Designing a minibinder against a P27 family phage terminase small subunit

The target was a phage terminase small subunit of the P27 family, from the Terrabacteria group, possibly a single domain of the protein.

Target sequence: MGRKVKALASMNKHLTNDERDQRKDAEKALFDYPSLDLTPPDWLHDRALNEWQRVSPYLKANTPISELDRAMLASYCRAYATVQTCENDIRKNGLVQTNQDTGVRKPNPYVALQSQAMKDLKALANDLGMSLSSRARMELNKQKDETPEDTFEAMLS

Starting binder sequence: DDDDDDERSKMLKKIMAAMAKMMKAIVEEFGGLSPEKMEEFEEAMQEAIENEDMDELFDIFDKYLNQ

Modelled complex:
């Protein structure tokens, strides 16, 4: 079994060249994605909509964010809104409720929800930052890997 | 040229500054920091941006949000 798998990998030299061409086409498609449309997704409401409207123009102006990032940004806005909603309830109702008859302490259920939403928010912010940074690095590396200016200038002379 | 390297550094720092601004809003609203701790947070974030270290940026964000 392992020998045949290794042999198939070796026979993929022809397919490796096809894979390189497909990868180059996919990388060009990433750079051809339209810039982020500031129109919010239809399913964002209230606090999530407010966050989208707050951050999306700033990201569009200052980063290479595109339509490829739309779902991740929308998910970020939802998580932010969930944290806000939980914070409002916790501020109003407290972190822990004590049953005055039994003395039993019960956590506010929004505490656990807020904790999960905060973890999601942190992960989405990090993933978005890494995605944008990676795209910028790929774009700059593509310019390095293409025909040098020296070759272009030689053709013109 | 040095202009191309400067362009890369400027682009990465702009992305990090945008992410830092988003993280700052979260820490301001939910972090419960004293003004002194908030200033410390902002200085640390700026240093991470100057170092072009996105992992450091997230580590600082996580640290100050978990106080």

All structures and binding effects here were predicted from modelled interfaces, and none was measured.

1. I15→T, in binder helix 1, was evaluated for its effect on binding, and the prediction was favorable. The smaller, more polar threonine lay against the same target residues as isoleucine had: T63, P64 and L132. Elsewhere, binder L12 gained contact with target R137, and binder M19 lost target A125. A hydroxyl may suit the partly polar edge of this loop, though the contacts did not establish that. This candidate became the baseline.

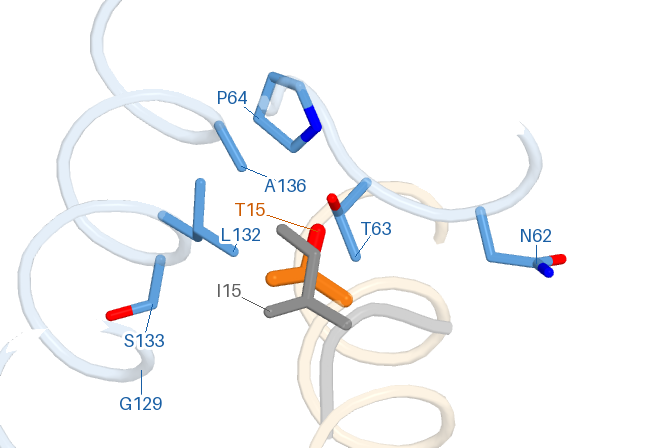
I15→T near target T63, P64 and L132, with the old side chain in gray, the new one in orange and target residues in blue. Dashes in these pictures mark polar contacts in a single prediction; the description keeps to bonds found in a majority of the models.

2. For the binder carrying K14→N and A18→Y in helix 1 and D62→H in helix 3, predicted association was strongly disfavored relative to the baseline. The complex could not be modelled reliably. Previously, binder K14 had touched target N62, A18 had rested on target Y58, and D62 had formed a salt bridge with target K122. Crowding by the new tyrosine or loss of the charge pair might have contributed, but the effects could not be separated.

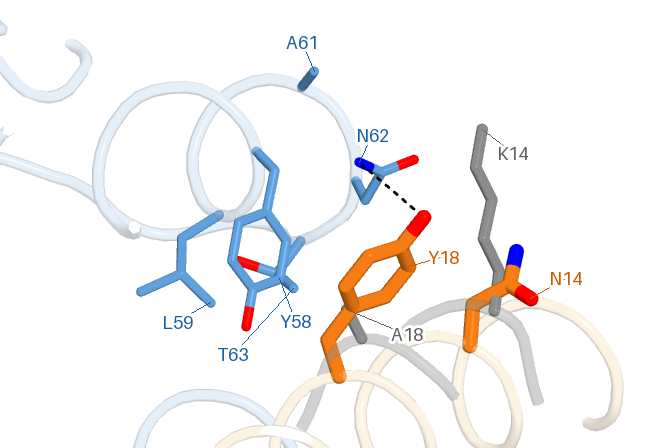
A18→Y and K14→N beside target Y58, L59 and N62.

3. When M11→K and K14→W in helix 1 and L65→Y in helix 3 were introduced, the predicted verdict was severe impairment. Binder M11 had leaned on target A136, whereas lysine only grazed target N62 and Q143. Tryptophan at 14 hardly reached target N62, and tyrosine at 65 kept target M118 but lost K122. Binder F30 also left target M118, and binder N66 lost its hydrogen bond to K122. Looser contact along both helices probably explained the decline.

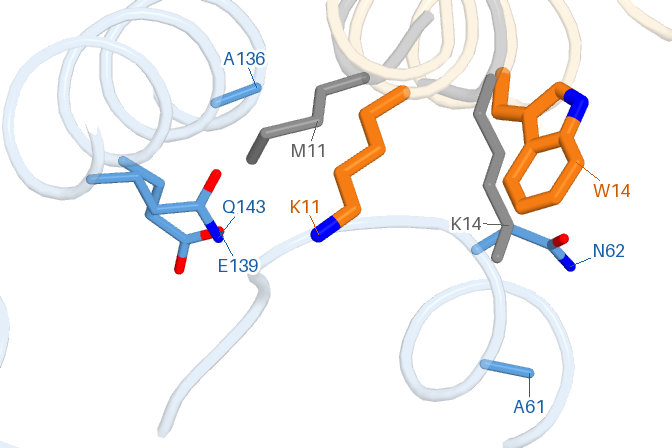
M11→K and K14→W near target N62, A136 and Q143.

4. E7→D, early in helix 1, was assessed next, and the computed call was neutral. Glutamate had only brushed target L140, and the shorter aspartate made no lasting contact. Shortening a peripheral side chain while keeping its charge apparently mattered little. The baseline was unchanged.

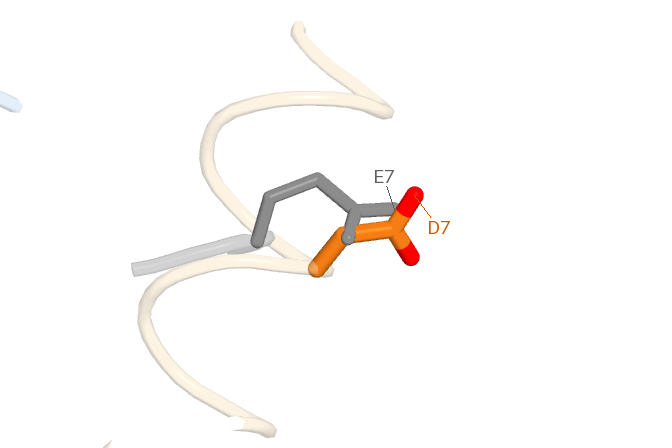
E7→D with the old binder laid onto the new pose, and no target residue close enough to be drawn.

5. With R8→E in helix 1 and D62→N in helix 3, association was predicted to be far weaker than for the baseline, and no dependable binding arrangement emerged. Binder R8 had lain along target L140 and hydrogen-bonded to N141, while binder D62 had paired with target K122. One substitution reversed a charge and the other removed one, so either could have been responsible.

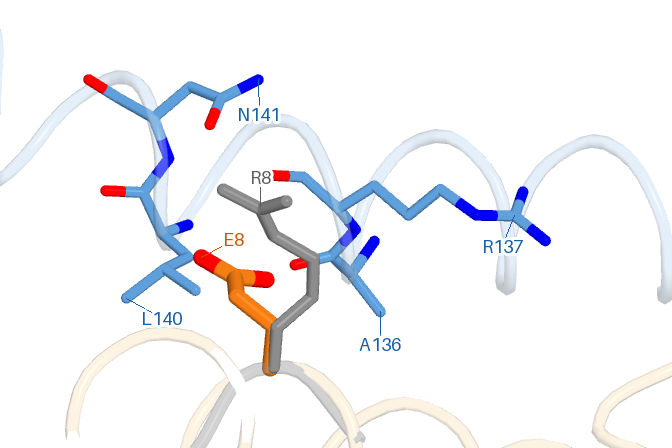
R8→E near target R137, L140 and N141, with the variant laid onto the earlier design's pose.

6. Introducing R8→E and M19→I, both in helix 1, gave a verdict of severe impairment in predicted binding. The placement of the binder again became uncertain. In the baseline, binder R8 had engaged target L140 and N141, and binder M19 had covered target G129. Sharing R8→E with the previous candidate made that substitution a suspect, although it had not been isolated.

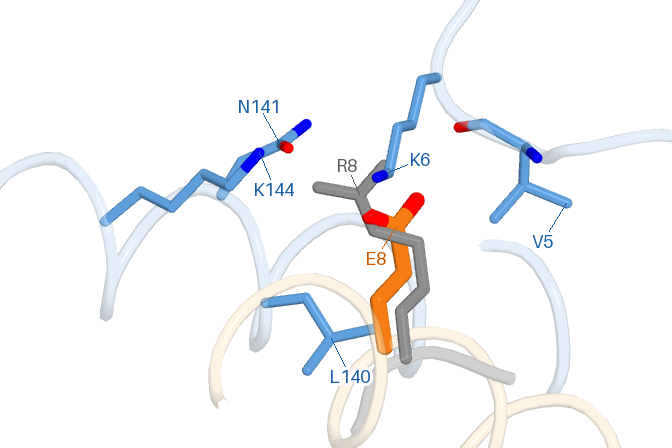
R8→E near target L140, N141 and K144.

7. K14→H and F30→L in helix 1 were evaluated with E52→S in a binder loop, and the prediction was strongly unfavorable. No trustworthy complex was obtained. Binder K14 had met target N62, and E52 had only skimmed target R137. The ring of binder F30 had spanned target Y80, V83, Q84 and M118. Leucine might have underfilled that broad, largely nonpolar patch, but the other substitutions could also have mattered.

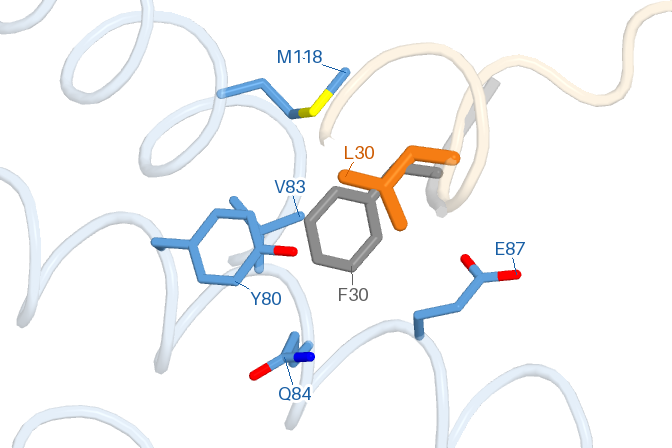
F30→L among target Y80, V83, Q84 and M118.

8. For the binder carrying A18→W in helix 1 and F58→D in helix 3, expected association fell far below the baseline, and the model settled on no reliable arrangement. Binder A18 had sat against target Y58, and binder F58 against target N126. As in candidate 2, a large ring had replaced a methyl group at 18, suggesting crowding. Placing a charge at 58 was another possible cost.

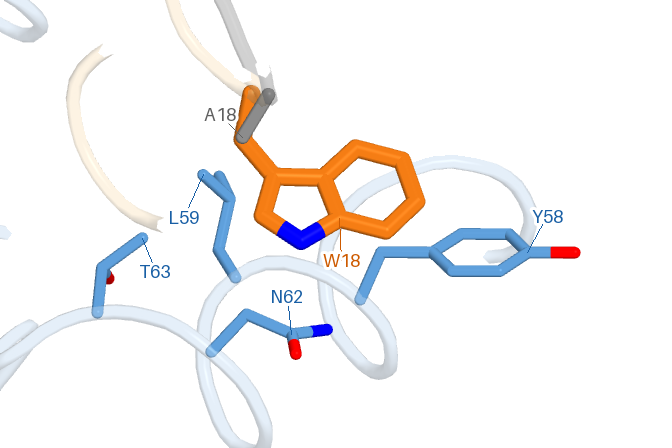
A18→W beside target Y58, L59 and N62.

9. When M19→I in helix 1 was combined with D62→N and N66→D in helix 3, the predicted verdict was improvement. Isoleucine stayed over target G129. Binder N62 gave up the salt bridge to target K122 but still touched it, and hydrogen-bonded to target N126. Binder D66 took over the salt bridge, where asparagine had offered a hydrogen bond. Binder T15, M22 and F30 gained target A136, A125 and L121, respectively, while binder L12, M22 and M54 lost target S133, L59 and G129. Moving the acid along the helix plausibly satisfied both K122 and N126, though no substitution could be credited alone. All three entered the baseline.

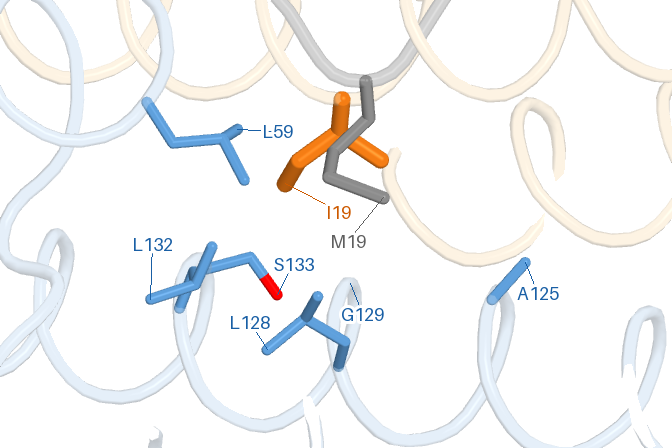
M19→I near target A125, G129 and L132.

10. R8→E was evaluated by itself, and the computed call was strongly unfavorable. Binder R8 in helix 1 had rested along target L140, now with a hydrogen bond to Q143, and its replacement left no credible binding geometry. Glutamate probably lacked the reach and hydrogen-bond donors needed here. This substitution might therefore have sufficed to spoil candidates 5 and 6, whose other changes had both appeared in candidate 9.

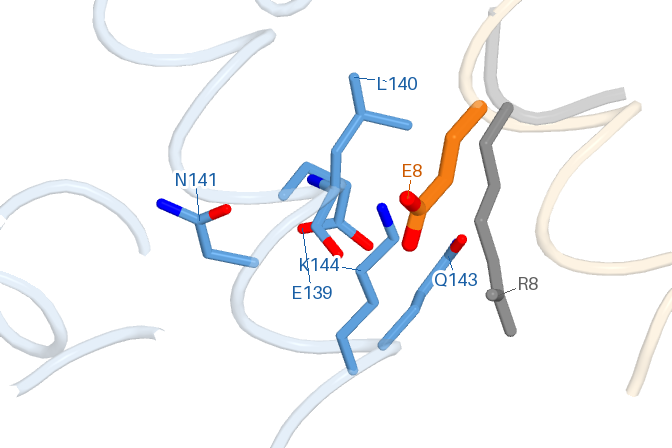
R8→E near target E139, L140 and Q143, with the variant laid onto the earlier design's pose.

11. For the binder carrying I19→L in helix 1, predicted association was disfavored relative to the baseline. Leucine still covered target G129, but binder T15 lost target P64. Glycine leaves a helix backbone exposed, so the shape of an opposing side chain can set how closely two helices approach. Moving the branch point outward may have shifted that fit, and the substitution was dropped.

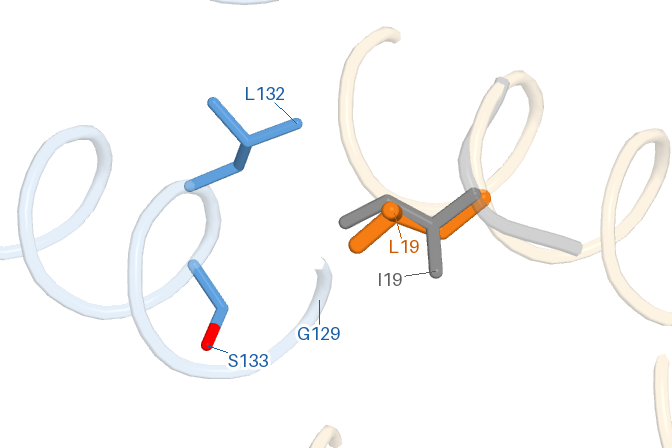
I19→L opposite target G129, L132 and S133.

12. With A18→F and I26→V introduced in helix 1, the forecast for binding was severe impairment. The complex could not be placed with confidence. Binder A18 had adjoined target Y58, and I26 had fitted among target Y76, Y80 and L121. Valine may have left a gap in that hydrophobic site. Every aromatic tried at 18 had also accompanied a steep predicted loss, consistent with limited room, although none was tested alone.

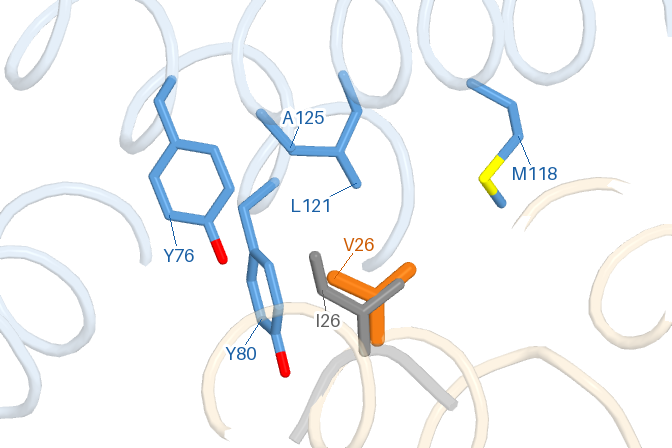
I26→V among target Y76, Y80 and L121.

13. L12→F, in helix 1, was assessed for its effect on binding, and the prediction was neutral. Phenylalanine kept leucine's contacts with target R137 and L140 and added A136, while binder I19 reached target S133. The site seemed to have room for a ring, but the added contact brought no clear predicted benefit. The baseline kept leucine.

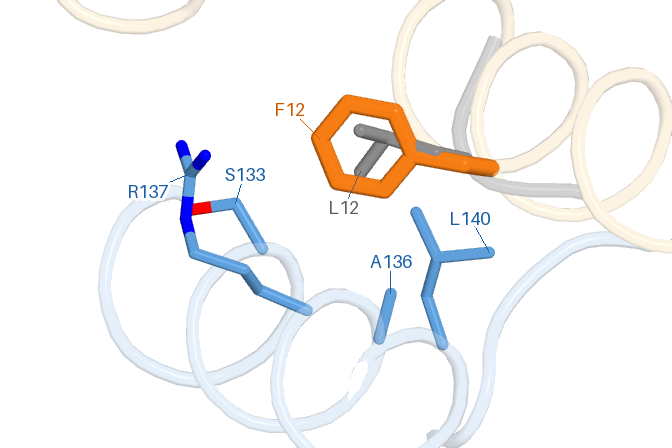
L12→F against target A136, R137 and L140.

14. For the binder carrying M23→Q and E29→D in helix 1, computed association was on par with the baseline. Binder M23 had only grazed target A125 and N126, and glutamine made no persistent contact. Aspartate at 29 kept the hydrogen bond to target Y80 but lost glutamate's packing against it and its bond to Q84. The backbone of binder A25 gained a hydrogen bond to Y80, binder M22 traded target A125 for L59, and binder F61 left target K122. Gains and losses apparently balanced, and neither substitution was retained here.

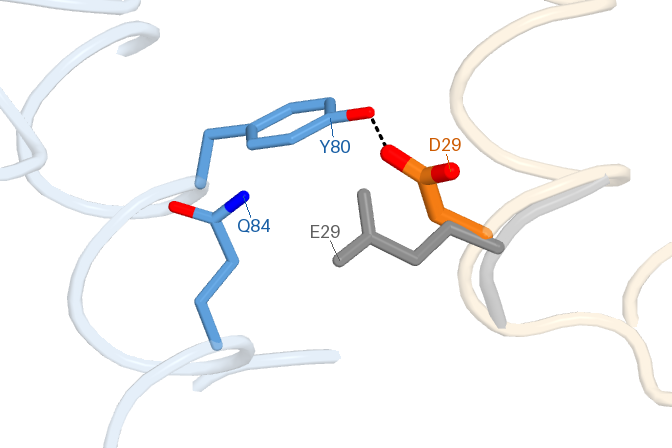
E29→D beside target Y80 and Q84.

15. When E29→D in helix 1 was paired with F58→N in helix 3, the predicted verdict was improvement. Aspartate again kept only the hydrogen bond to target Y80. Binder F58 had by now been lying over target G129 and M130, whereas asparagine nestled against target N126 and hydrogen-bonded to its backbone. Binder M54 gained G129 and M130, and binder L12 gained target S133, although binder F61 lost N126. The small amide may have supplied a polar anchor while making room for methionine. Candidate 14 hinted that E29→D did little, but F58→N was never isolated. Both joined the baseline.

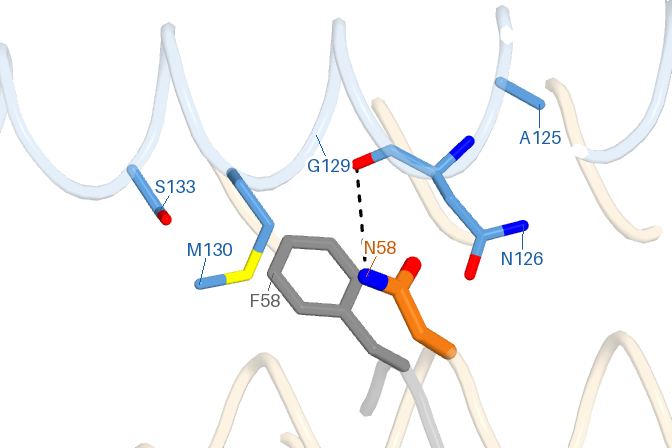
F58→N near target N126, G129 and M130.

16. K14→Y in helix 1 was evaluated with M54→R and D55→S in helix 3, and the computed call was unfavorable. Tyrosine retained little of lysine's contact with target N62, and serine little of aspartate's with target M130. Arginine at binder position 54 kept target S133 and hydrogen-bonded to S134, but left G129 and M130 and approached the positively charged target R137. Binder F61 regained target N126. Repulsion and thinner packing probably outweighed the gains, and the baseline stood.

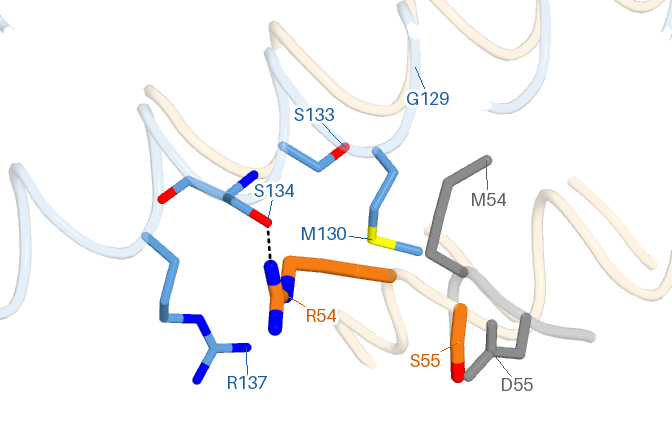
M54→R and D55→S near target M130, S133, S134 and R137.

17. For the binder carrying M54→E and N62→G in helix 3, predicted association matched the baseline. Glutamate at 54 lost target G129, kept M130 and S133, and formed a salt bridge with R137. Glycine at 62 gave up the hydrogen bond to target N126 and only brushed K122. Binder N58 lost its bond to the N126 backbone and binder D55 left M130, while binder F61 gained N126. The new charge pair may have offset these losses. Neither substitution was carried forward.

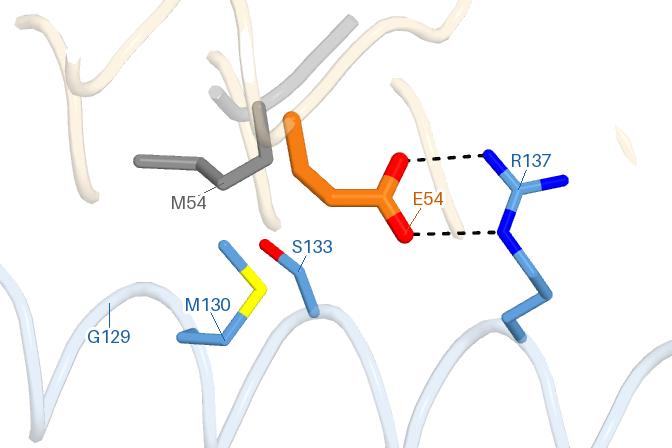
M54→E near target M130, S133 and R137.

Candidate 15 was the best design overall, with predicted binding far better than the start and a confidently modelled interface. It carried I15→T, M19→I, E29→D, F58→N, D62→N and N66→D.

Final binder sequence: DDDDDDERSKMLKKTMAAIAKMMKAIVEDFGGLSPEKMEEFEEAMQEAIENEDMDELNDIFNKYLDQ

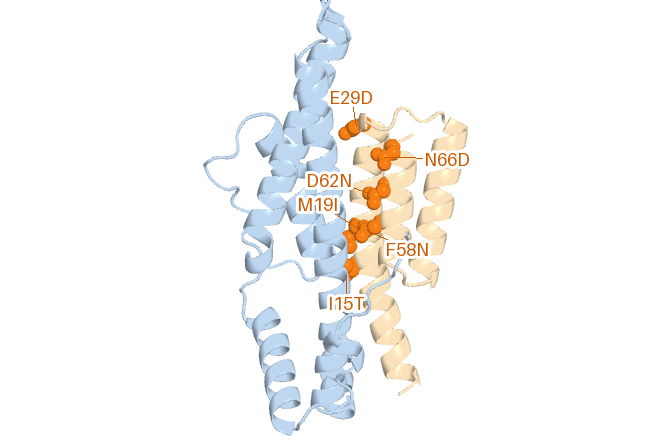
The final complex, with the target in pale blue, the binder in pale orange and side chains that differ from the start as orange spheres.

Along binder helix 1, the predictions favored arginine at 8 against target L140, threonine at 15 by the target's T63–P64 loop, and isoleucine over leucine at 19 opposite target G129. Single substitutions supported each of these preferences. Binder M22, I26 and F30 supplied hydrophobic bulk to the surface around target Y76, Y80, M118 and L121. Binder M11 and L12 covered the target helix near R137 and L140, while A18 offered a small side chain to target Y58 and D29 an acceptor to target Y80.

Along binder helix 3, the predictions favored a combination of amides at 58 and 62 for target N126 and an acid at 66 for target K122. Nonpolar M54 lay over target G129 and M130, with F61 and L65 flanking target K122.

The clearest substitution to avoid was glutamate at binder position 8. With less certainty, because they appeared only in combinations, the predictions also argued against aromatics at 18, smaller side chains at 26 and 30, replacing K14, and a positive charge at 54 near target R137.